A tyrosine in a loop near the C terminus was the most distinctive residue of the binding site on bacterial 5-hydroxyisourate hydrolase. Its aromatic ring belonged to a surface of strands and loops that also presented leucines, prolines, serines and arginines. All structures and outcomes described here were predicted computationally, and none was measured.

The target sequence was: MSAGISVGAGLSTHVLDTARGRPAAGISIQLHAVEEGGQRRLLNTAMTNQDGRTDAPLIERGTLTIGTYELTFHVAAYFEGLAGVSQPPFLDVVALRFTVADTAAHYHVPLLVSPWSYSTYRGS

The starting minibinder, of 66 residues, was: SVEEGFDEDQLRKVRVLLYVFKDEKQMERFFSQKEAKEALERYAEEGDEESFQALFQIMVRWLAAQ

Folding the sequences together gives this model.
């Protein structure tokens, strides 16, 4: 492992399944930069592991830039087959748009999600 | 006390909140706060989304101050 490449995450997430009471394993995530004019540029894709986290940071420390970003969580596919979920499901994709203002900070942006509601916050 | 007030759905949601804490000591410190205890008891009694969100917001605010 190179000593200077990653000391920690610049951007990370944690997905928690409030319907089942456990981490959400196997949720597909996309990360975009939001450019001027509203165009979105794909930066990364990931799948949550058994802890509801990604195996690598979404943005590594030292590569975070000031700007607007959007995390996209594919929740409908994750909840497919769960009893009581309507067809089509109420939540399809959850998009969380946020701004990075401090490139030296760690941004942790978790999602608590059920088929019918979600919450996010900036963690640490 | 608060552990006995939850049905299965409430337990699932509370369990999720426990994953937000970095360790058991942080969790114990949070739930030792009067406001946190009162919010947890309200959620146990009401069991609705609004009381869950109230508890969650108290927790997020407290964590941000740590």
């Amino acid at each position: 492992m190179s000593a200077g490449i990653s000391v920690g995450a610049g951007l990370s997430t944690h997905v928690l399944d409030t319907a089942r009471g456990r981490p959400a394993a196997g949720i597909s995530i996309q990360l975009h930069a939001v450019e001027e004019g509203g165009q979105r540029r794909l930066l990364n894709t990931a799948m949550t592991n058994q802890d509801g986290r990604t195996d690598a940071p979404l943005i590594e420390r030292g590569t975070l830039t000031i700007g607007t970003y959007e995390l996209t969580f594919h929740v409908a596919a994750y909840f497919e087959g769960l009893a009581g979920v309507s067809q089509p499901p109420f939540l399809d994709v959850v998009a969380l748009r946020f701004t990075v203002a401090d490139t030296a900070a760690h941004y942790h942006v978790p999602l608590l999600v059920s088929p019918w509601s979600y919450s996010t916050y900036r963690g640490s | 006390s608060v552990e006995e007030g939850f049905d299965e759905d409430q337990l699932r949601k509370v369990r999720v909140l426990l994953y937000v804490f970095k360790d058991e000591k942080q969790m114990e410190r949070f739930f030792s706060q009067k406001e946190a205890k009162e919010a947890l008891e309200r959620y146990a009694e009401e069991g609705d989304e609004e009381s869950f969100q109230a508890l969650f917001q108290i927790m997020v605010r407290w964590l941000a101050a740590q």

From binder helix 1, Arg12 lay against target Arg20 and Gly21, Val16 against Leu16, Thr18, Gly21 and Leu112, Tyr19 against Leu16 and Pro23, and Val20 against the loop tyrosine, Tyr121. From helix 4, Gln53 hydrogen-bonded to target Ser119, Phe56 covered Leu112, Ser119 and Tyr121, and Val60 met Tyr121. Each step introduced mutations into the template, the best binder up to that point, and was judged against it.

The first step, p.Lys13His with p.Gln53Leu, was disfavored by the calculation. Lys13 had only grazed target Thr18, whereas Gln53 had made a hydrogen bond to target Ser119 that a leucine side chain cannot supply. That loss may have mattered, but the variant could not be placed reliably on the target, and the starting design remained the template.

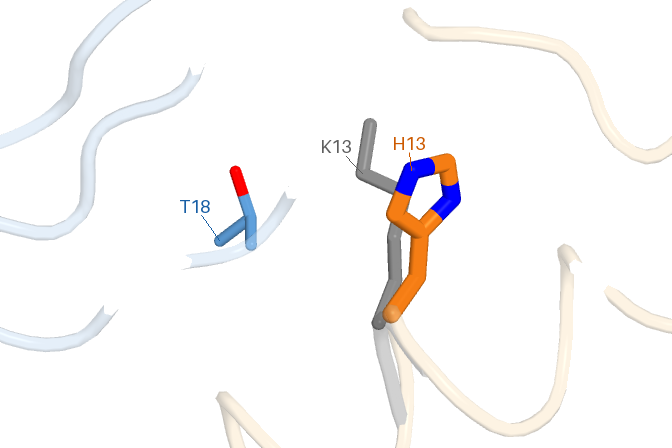
Mutation p.Lys13His is overlaid on the template's pose near target Thr18, with the old side chain gray, the new one orange and the target blue. Each close-up shows one of several predicted models, with close polar atoms joined by dashes; the discussion ignores those that don't recur across predictions.

Step 2 paired p.Arg15Leu with p.Glu49Asp and was strongly disfavored. Arg15, in helix 1, had just reached target Gly21, and Glu49, in helix 4, had brushed target Ser117. Such marginal contacts did not explain so large a setback, and no dependable arrangement of the new complex emerged.

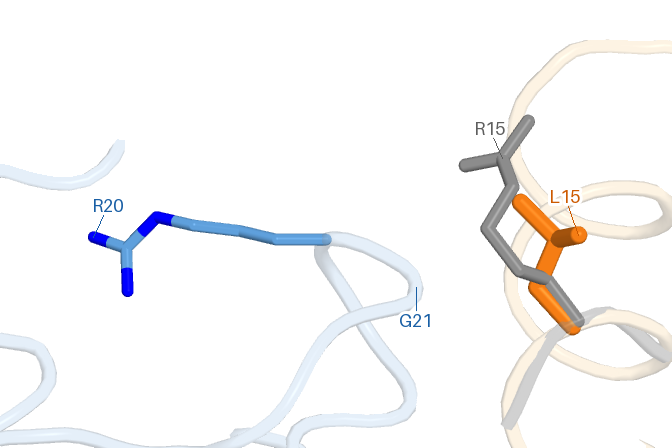
Mutation p.Arg15Leu is superimposed on the template's pose beside target Arg20 and Gly21.

In step 3, p.Arg15Ser and p.Val60His were disfavored by the calculation. The variant's placement was uncertain. A larger, more polar histidine may have fitted poorly where Val60 had rested on target Tyr121, although the removal of the peripheral Arg15 could also have contributed.

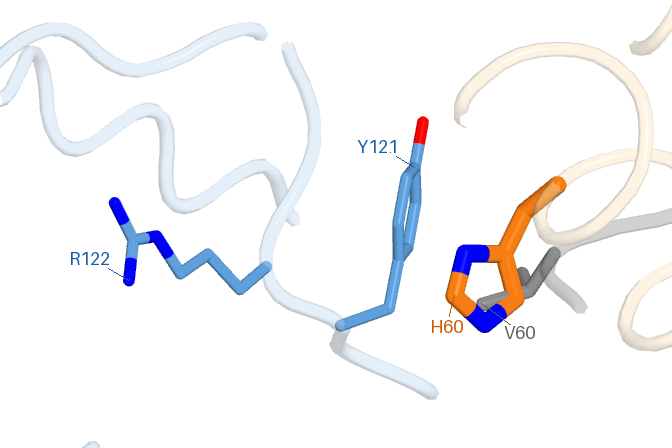
Mutation p.Val60His is shown with target Tyr121 and Arg122.

Step 4 introduced p.Tyr19Glu and p.Glu41Arg, which the calculation disfavored. Glu41, in helix 3, had made no lasting contact, but the ring of Tyr19 had lain on target Leu16 and Pro23. Setting a carboxylate against those nonpolar side chains was a plausible cost, though there was no trustworthy model in which to check it.

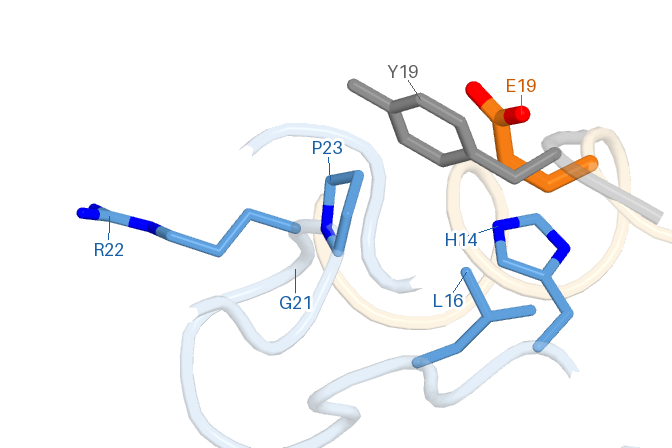
Mutation p.Tyr19Glu appears among target His14, Leu16, Arg22 and Pro23.

The pair p.Arg12Glu and p.Tyr19Thr, in step 5, was disfavored. Glutamate reversed the charge beside target Arg20 and Gly21, while threonine offered much less surface than tyrosine to target Leu16 and Pro23. With the binding geometry unresolved, either mutation could have been responsible.

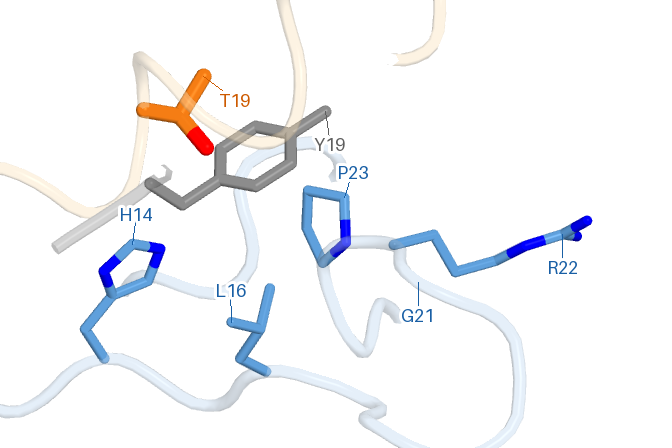
Mutation p.Tyr19Thr is drawn with target His14, Leu16, Arg22 and Pro23.

Step 6 combined p.Tyr19Met with p.Val20Leu and was favored by the calculation. Met19 kept the contacts with target Leu16 and Pro23 and added Arg22, while Leu20 met target Tyr121 as valine had. The flexible, nonpolar methionine may have followed the strand surface more closely than a rigid ring, but its contribution was not separated from that of the larger leucine. Both mutations entered the template.

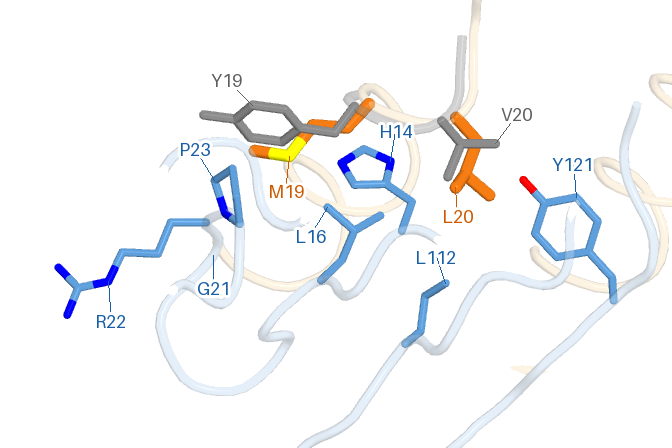
Mutations p.Tyr19Met and p.Val20Leu are shown with target Leu16, Arg22, Pro23 and Tyr121.

In step 7, p.Met19Thr and p.Glu49His were heavily disfavored against this new template. No reliable complex was obtained. Threonine was probably too short to span target Leu16, Arg22 and Pro23 as methionine had, although histidine in place of Glu49, on the fringe near target Ser117, may have added to the penalty.

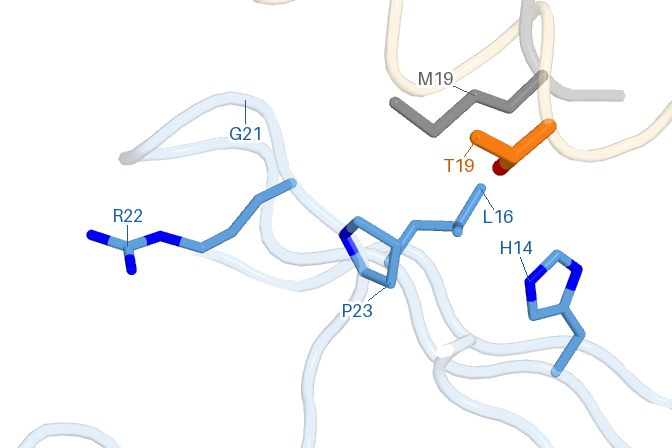
Target His14, Leu16, Arg22 and Pro23 are displayed around p.Met19Thr.

Step 8 brought together p.Leu20Ile and p.Phe56Ile, and the calculation strongly favored the result. The binder shifted on the target. Ile20 retained target Tyr121 and also reached Leu16 and Pro110, while Ile56 lay on target Thr18, away from the Leu112, Ser119 and Tyr121 surface that phenylalanine had covered. Elsewhere, binder Val16 exchanged target Thr18 and Leu112 for Arg22, Met19 gained target His14, Phe52 gained target Thr18, and Arg12 left target Arg20. Removing a bulky ring may have let the helices settle differently, but neither mutation could be credited alone. Both were carried forward.

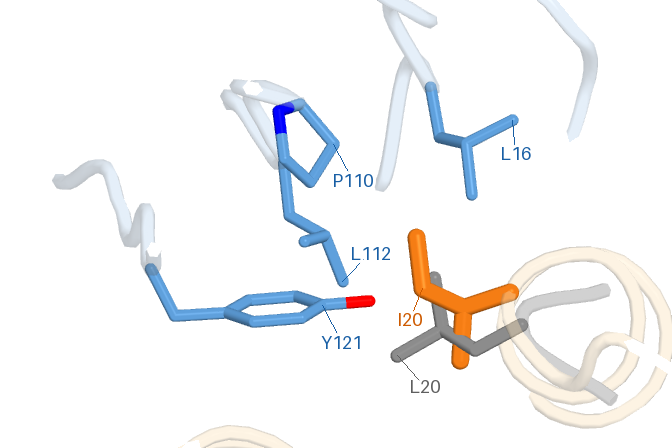
Mutation p.Leu20Ile is seen with target Leu16, Pro110, Leu112 and Tyr121.

With p.Arg12Tyr and p.Leu63Tyr, step 9 was disfavored by a wide margin. Arg12 had rested on target Gly21, and Leu63, in helix 4, on target Tyr121. Rigid rings may have been hard to accommodate at one or both places, but the variant's position was too uncertain to show this.

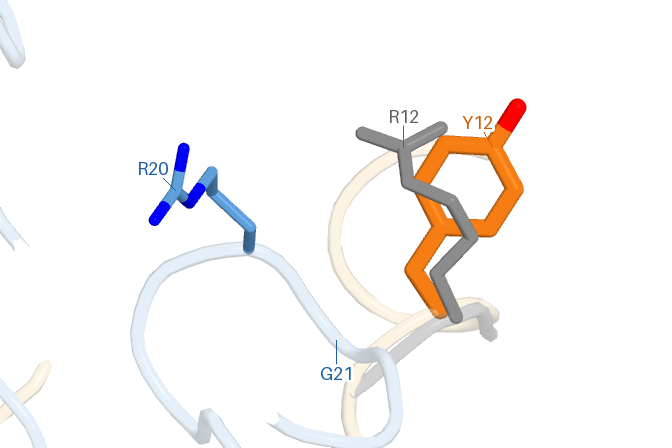
Mutation p.Arg12Tyr is laid onto the template's pose next to target Arg20 and Gly21.

Step 10, comprising p.Phe52Asp and p.Leu63Phe, was sharply disfavored by the calculation. Aspartate replaced the ring lying on target Thr18 with a short, charged group, and phenylalanine added bulk beside target Tyr121. Lost packing and crowding were both possible causes, since no well-defined complex was available to distinguish them.

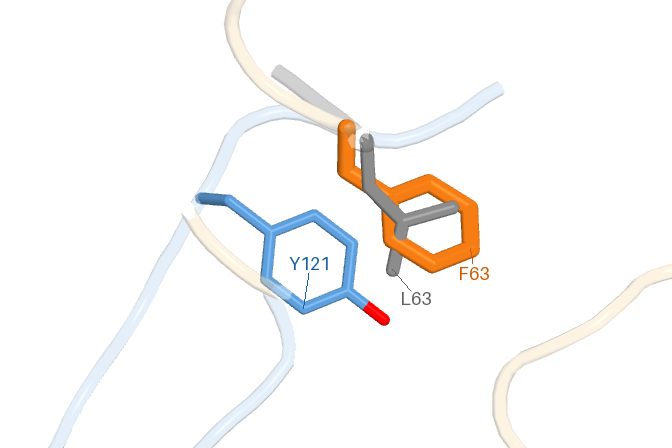
Mutation p.Leu63Phe is pictured beside target Tyr121.

In step 11, p.Lys13Gln and p.Ile20Leu were neither clearly favored nor disfavored. Lys13 had leaned on target Ala19, whereas Gln13 hydrogen-bonded to the backbone of target Thr18. Leu20 kept target Leu16 but traded Pro110 and Tyr121 for Leu112. The exchanges may each have been neutral or may have cancelled out, and the template was left unchanged.

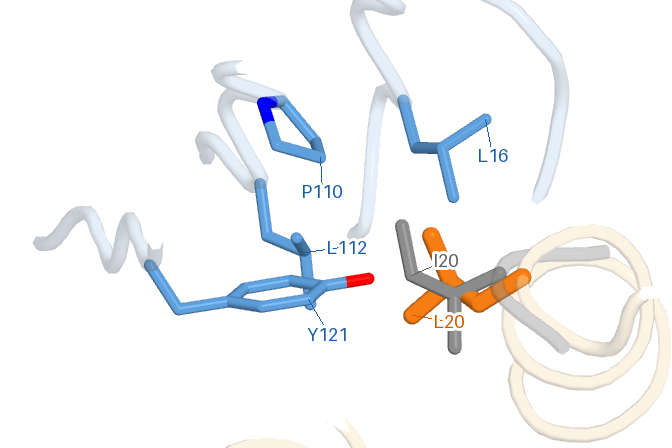
Mutation p.Ile20Leu appears with target Leu16, Pro110, Leu112 and Tyr121.

Step 12 joined p.Met19Thr to p.Leu63Ile, and the calculation disfavored it. Ile63 still met target Tyr121, but Thr19 only skimmed target His14 and Leu16 and no longer reached Pro23. The neighboring Ile20 also lost target Leu16 and Pro110. Together with steps 5 and 7, this suggested that position 19 needed a longer hydrophobic side chain, although threonine was never tried alone.

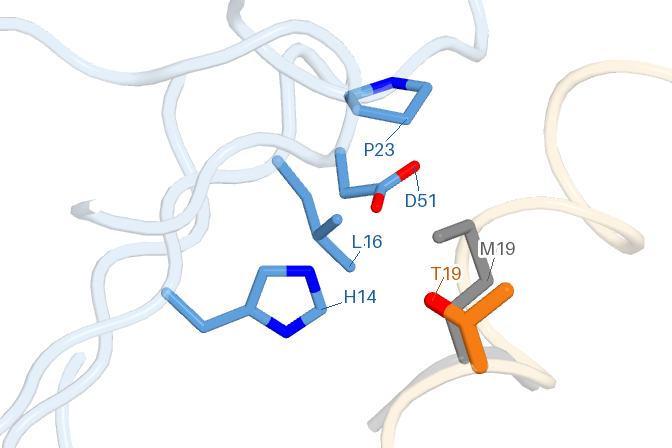
Mutation p.Met19Thr is shown near target His14, Leu16, Pro23 and Asp51.

Mutations p.Arg12Phe and p.Phe52Val, made in step 13, were strongly disfavored. The first put an uncharged ring where arginine had lain on target Gly21, and the second shortened the side chain that had covered target Thr18. Either could have unsettled the interface, whose geometry was no longer predicted with confidence.

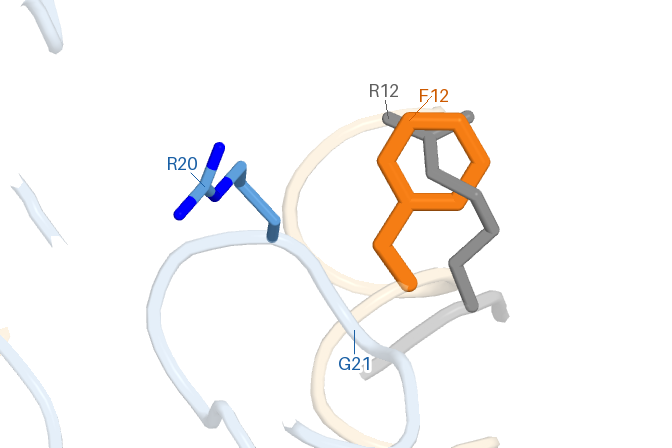
Target Arg20 and Gly21 are drawn alongside p.Arg12Phe.

Step 14 consisted of p.Arg12Leu and p.Lys13Gln, which the calculation heavily disfavored. Leu12 made only glancing contact with target Arg20 and Gly21, Ile20 lost target Leu16 and Pro110, and Ile56 lost target Thr18. Gln13 again gave up target Ala19 for a hydrogen bond to the Thr18 backbone. Because that glutamine had been tolerated in step 11, albeit with a different partner, the replacement of Arg12 was the likelier cause.

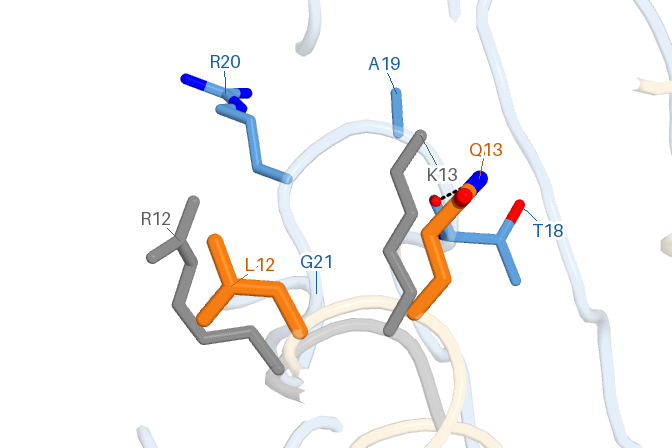
Mutations p.Lys13Gln and p.Arg12Leu are shown with target Thr18, Ala19, Arg20 and Gly21.

In step 15, p.Leu18Met and p.Ile20Leu were favored by the calculation. Leu20 again lay on target Leu16 and Leu112, releasing Pro110 and Tyr121, and binder Ile56 gained target Leu112. Binder position 18, in helix 1, had no persistent target contact as either leucine or methionine. Since the same Leu20 had brought no clear gain alongside Gln13, an indirect effect of Met18 or the retention of Lys13 may have mattered. This variant became the template.

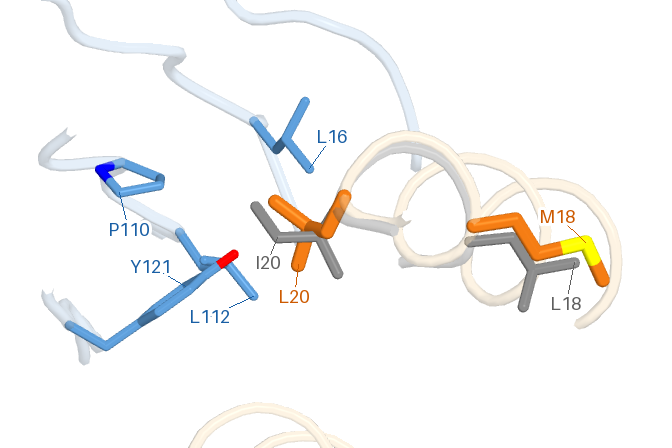
Mutations p.Ile20Leu and p.Leu18Met are displayed with target Leu16, Pro110, Leu112 and Tyr121.

Step 16, p.Leu20Met with p.Phe52Val, was disfavored by a large margin and yielded no credible placement. Methionine may have fitted target Leu16 and Leu112 less snugly than the branched leucine. However, valine at position 52 was shared with step 13, which also cast suspicion on the loss of the ring over target Thr18.

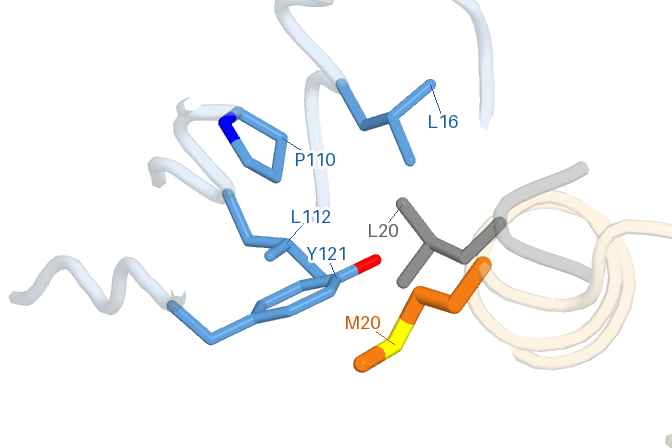
Mutation p.Leu20Met is seen among target Leu16, Pro110, Leu112 and Tyr121.

When step 17 introduced p.Val16Asn and p.Leu17Lys, the calculation strongly disfavored them. Binder Val16 had nestled among target Leu16, Gly21, Arg22 and Pro23, while Leu17 had lightly touched target Thr18 and Leu112. An amide and a charged amine are costly to remove from water, which may explain the outcome, though the new contacts could not be established.

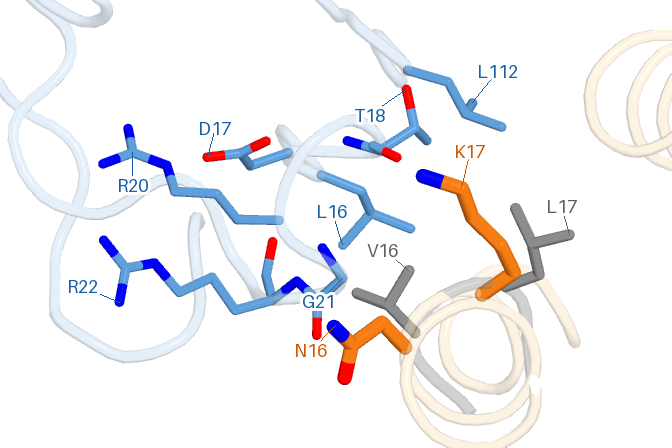
Mutations p.Val16Asn and p.Leu17Lys are overlaid on the template's pose with target Leu16, Thr18, Gly21, Arg22 and Leu112.

Step 18 paired p.Ile56Gln with p.Ala64Tyr and was sharply disfavored. Gln56 kept target Leu112 and hydrogen-bonded to Ser119, but lost Thr18. Near the end of helix 4, Ala64 had sat against target Tyr121, whereas Tyr64 merely brushed Tyr121 and Arg122. Binder Leu20 gained target Tyr121, and Val16 lost target Pro23. The new hydrogen bond apparently did not offset the disturbed packing, and neither mutation was kept.

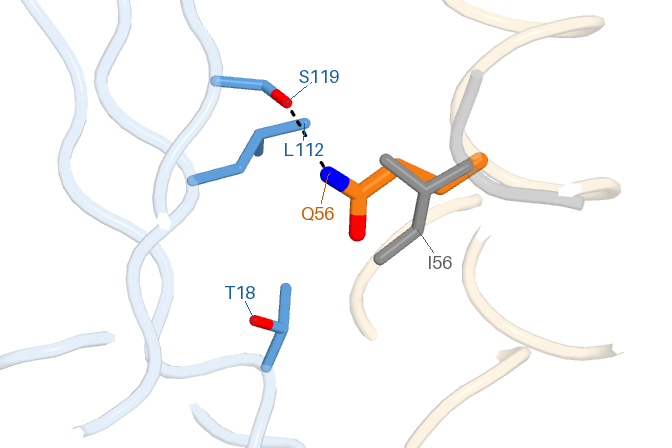
Mutation p.Ile56Gln is drawn with target Thr18, Leu112 and Ser119.

The best design overall was that of step 15, which the calculation strongly favored over the start. It carried p.Leu18Met, p.Tyr19Met, p.Val20Leu and p.Phe56Ile, and its interface was predicted with confidence.

Its sequence was: SVEEGFDEDQLRKVRVLMMLFKDEKQMERFFSQKEAKEALERYAEEGDEESFQALIQIMVRWLAAQ

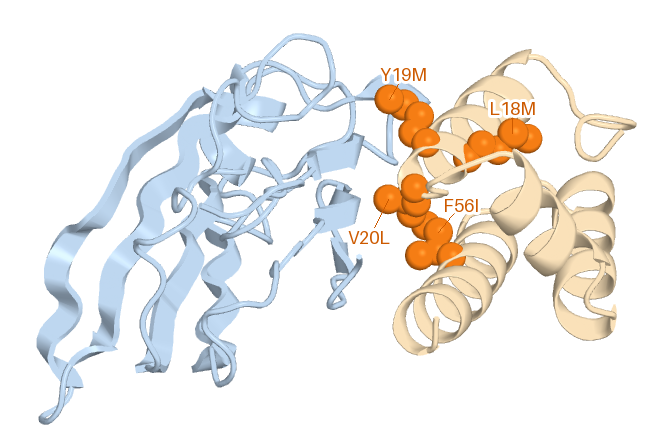
The whole complex is shown with the target pale blue, the binder pale orange and the side chains that differ from the start as orange spheres.

Taken together, the predictions favored a largely hydrophobic face formed by two helices, although paired mutations left each individual preference an inference. On helix 1, they favored a compact, nonpolar Val16 against target Leu16 and Gly21 to Pro23, a long, flexible Met19 across target His14, Leu16 and Pro23, and leucine or isoleucine at position 20 beside target Leu16. Arginine was preferred at position 12, over target Gly21, as every variant that replaced it was disfavored.

On helix 4, the favored arrangement placed aromatic Phe52 on target Thr18, aliphatic Ile56 on target Thr18 and Leu112, and the modestly sized Val60, Leu63 and Ala64 around target Tyr121. Binder Gln53 and Gln57 supplied hydrogen bonds to target Ser117 and Ser119, respectively. The predictions argued against polar or charged substitutions at binder positions 16, 19, 56 and 60, against shortening Met19 or Phe52, and against adding aromatic bulk at positions 63 and 64, where the binder met the target's tyrosine.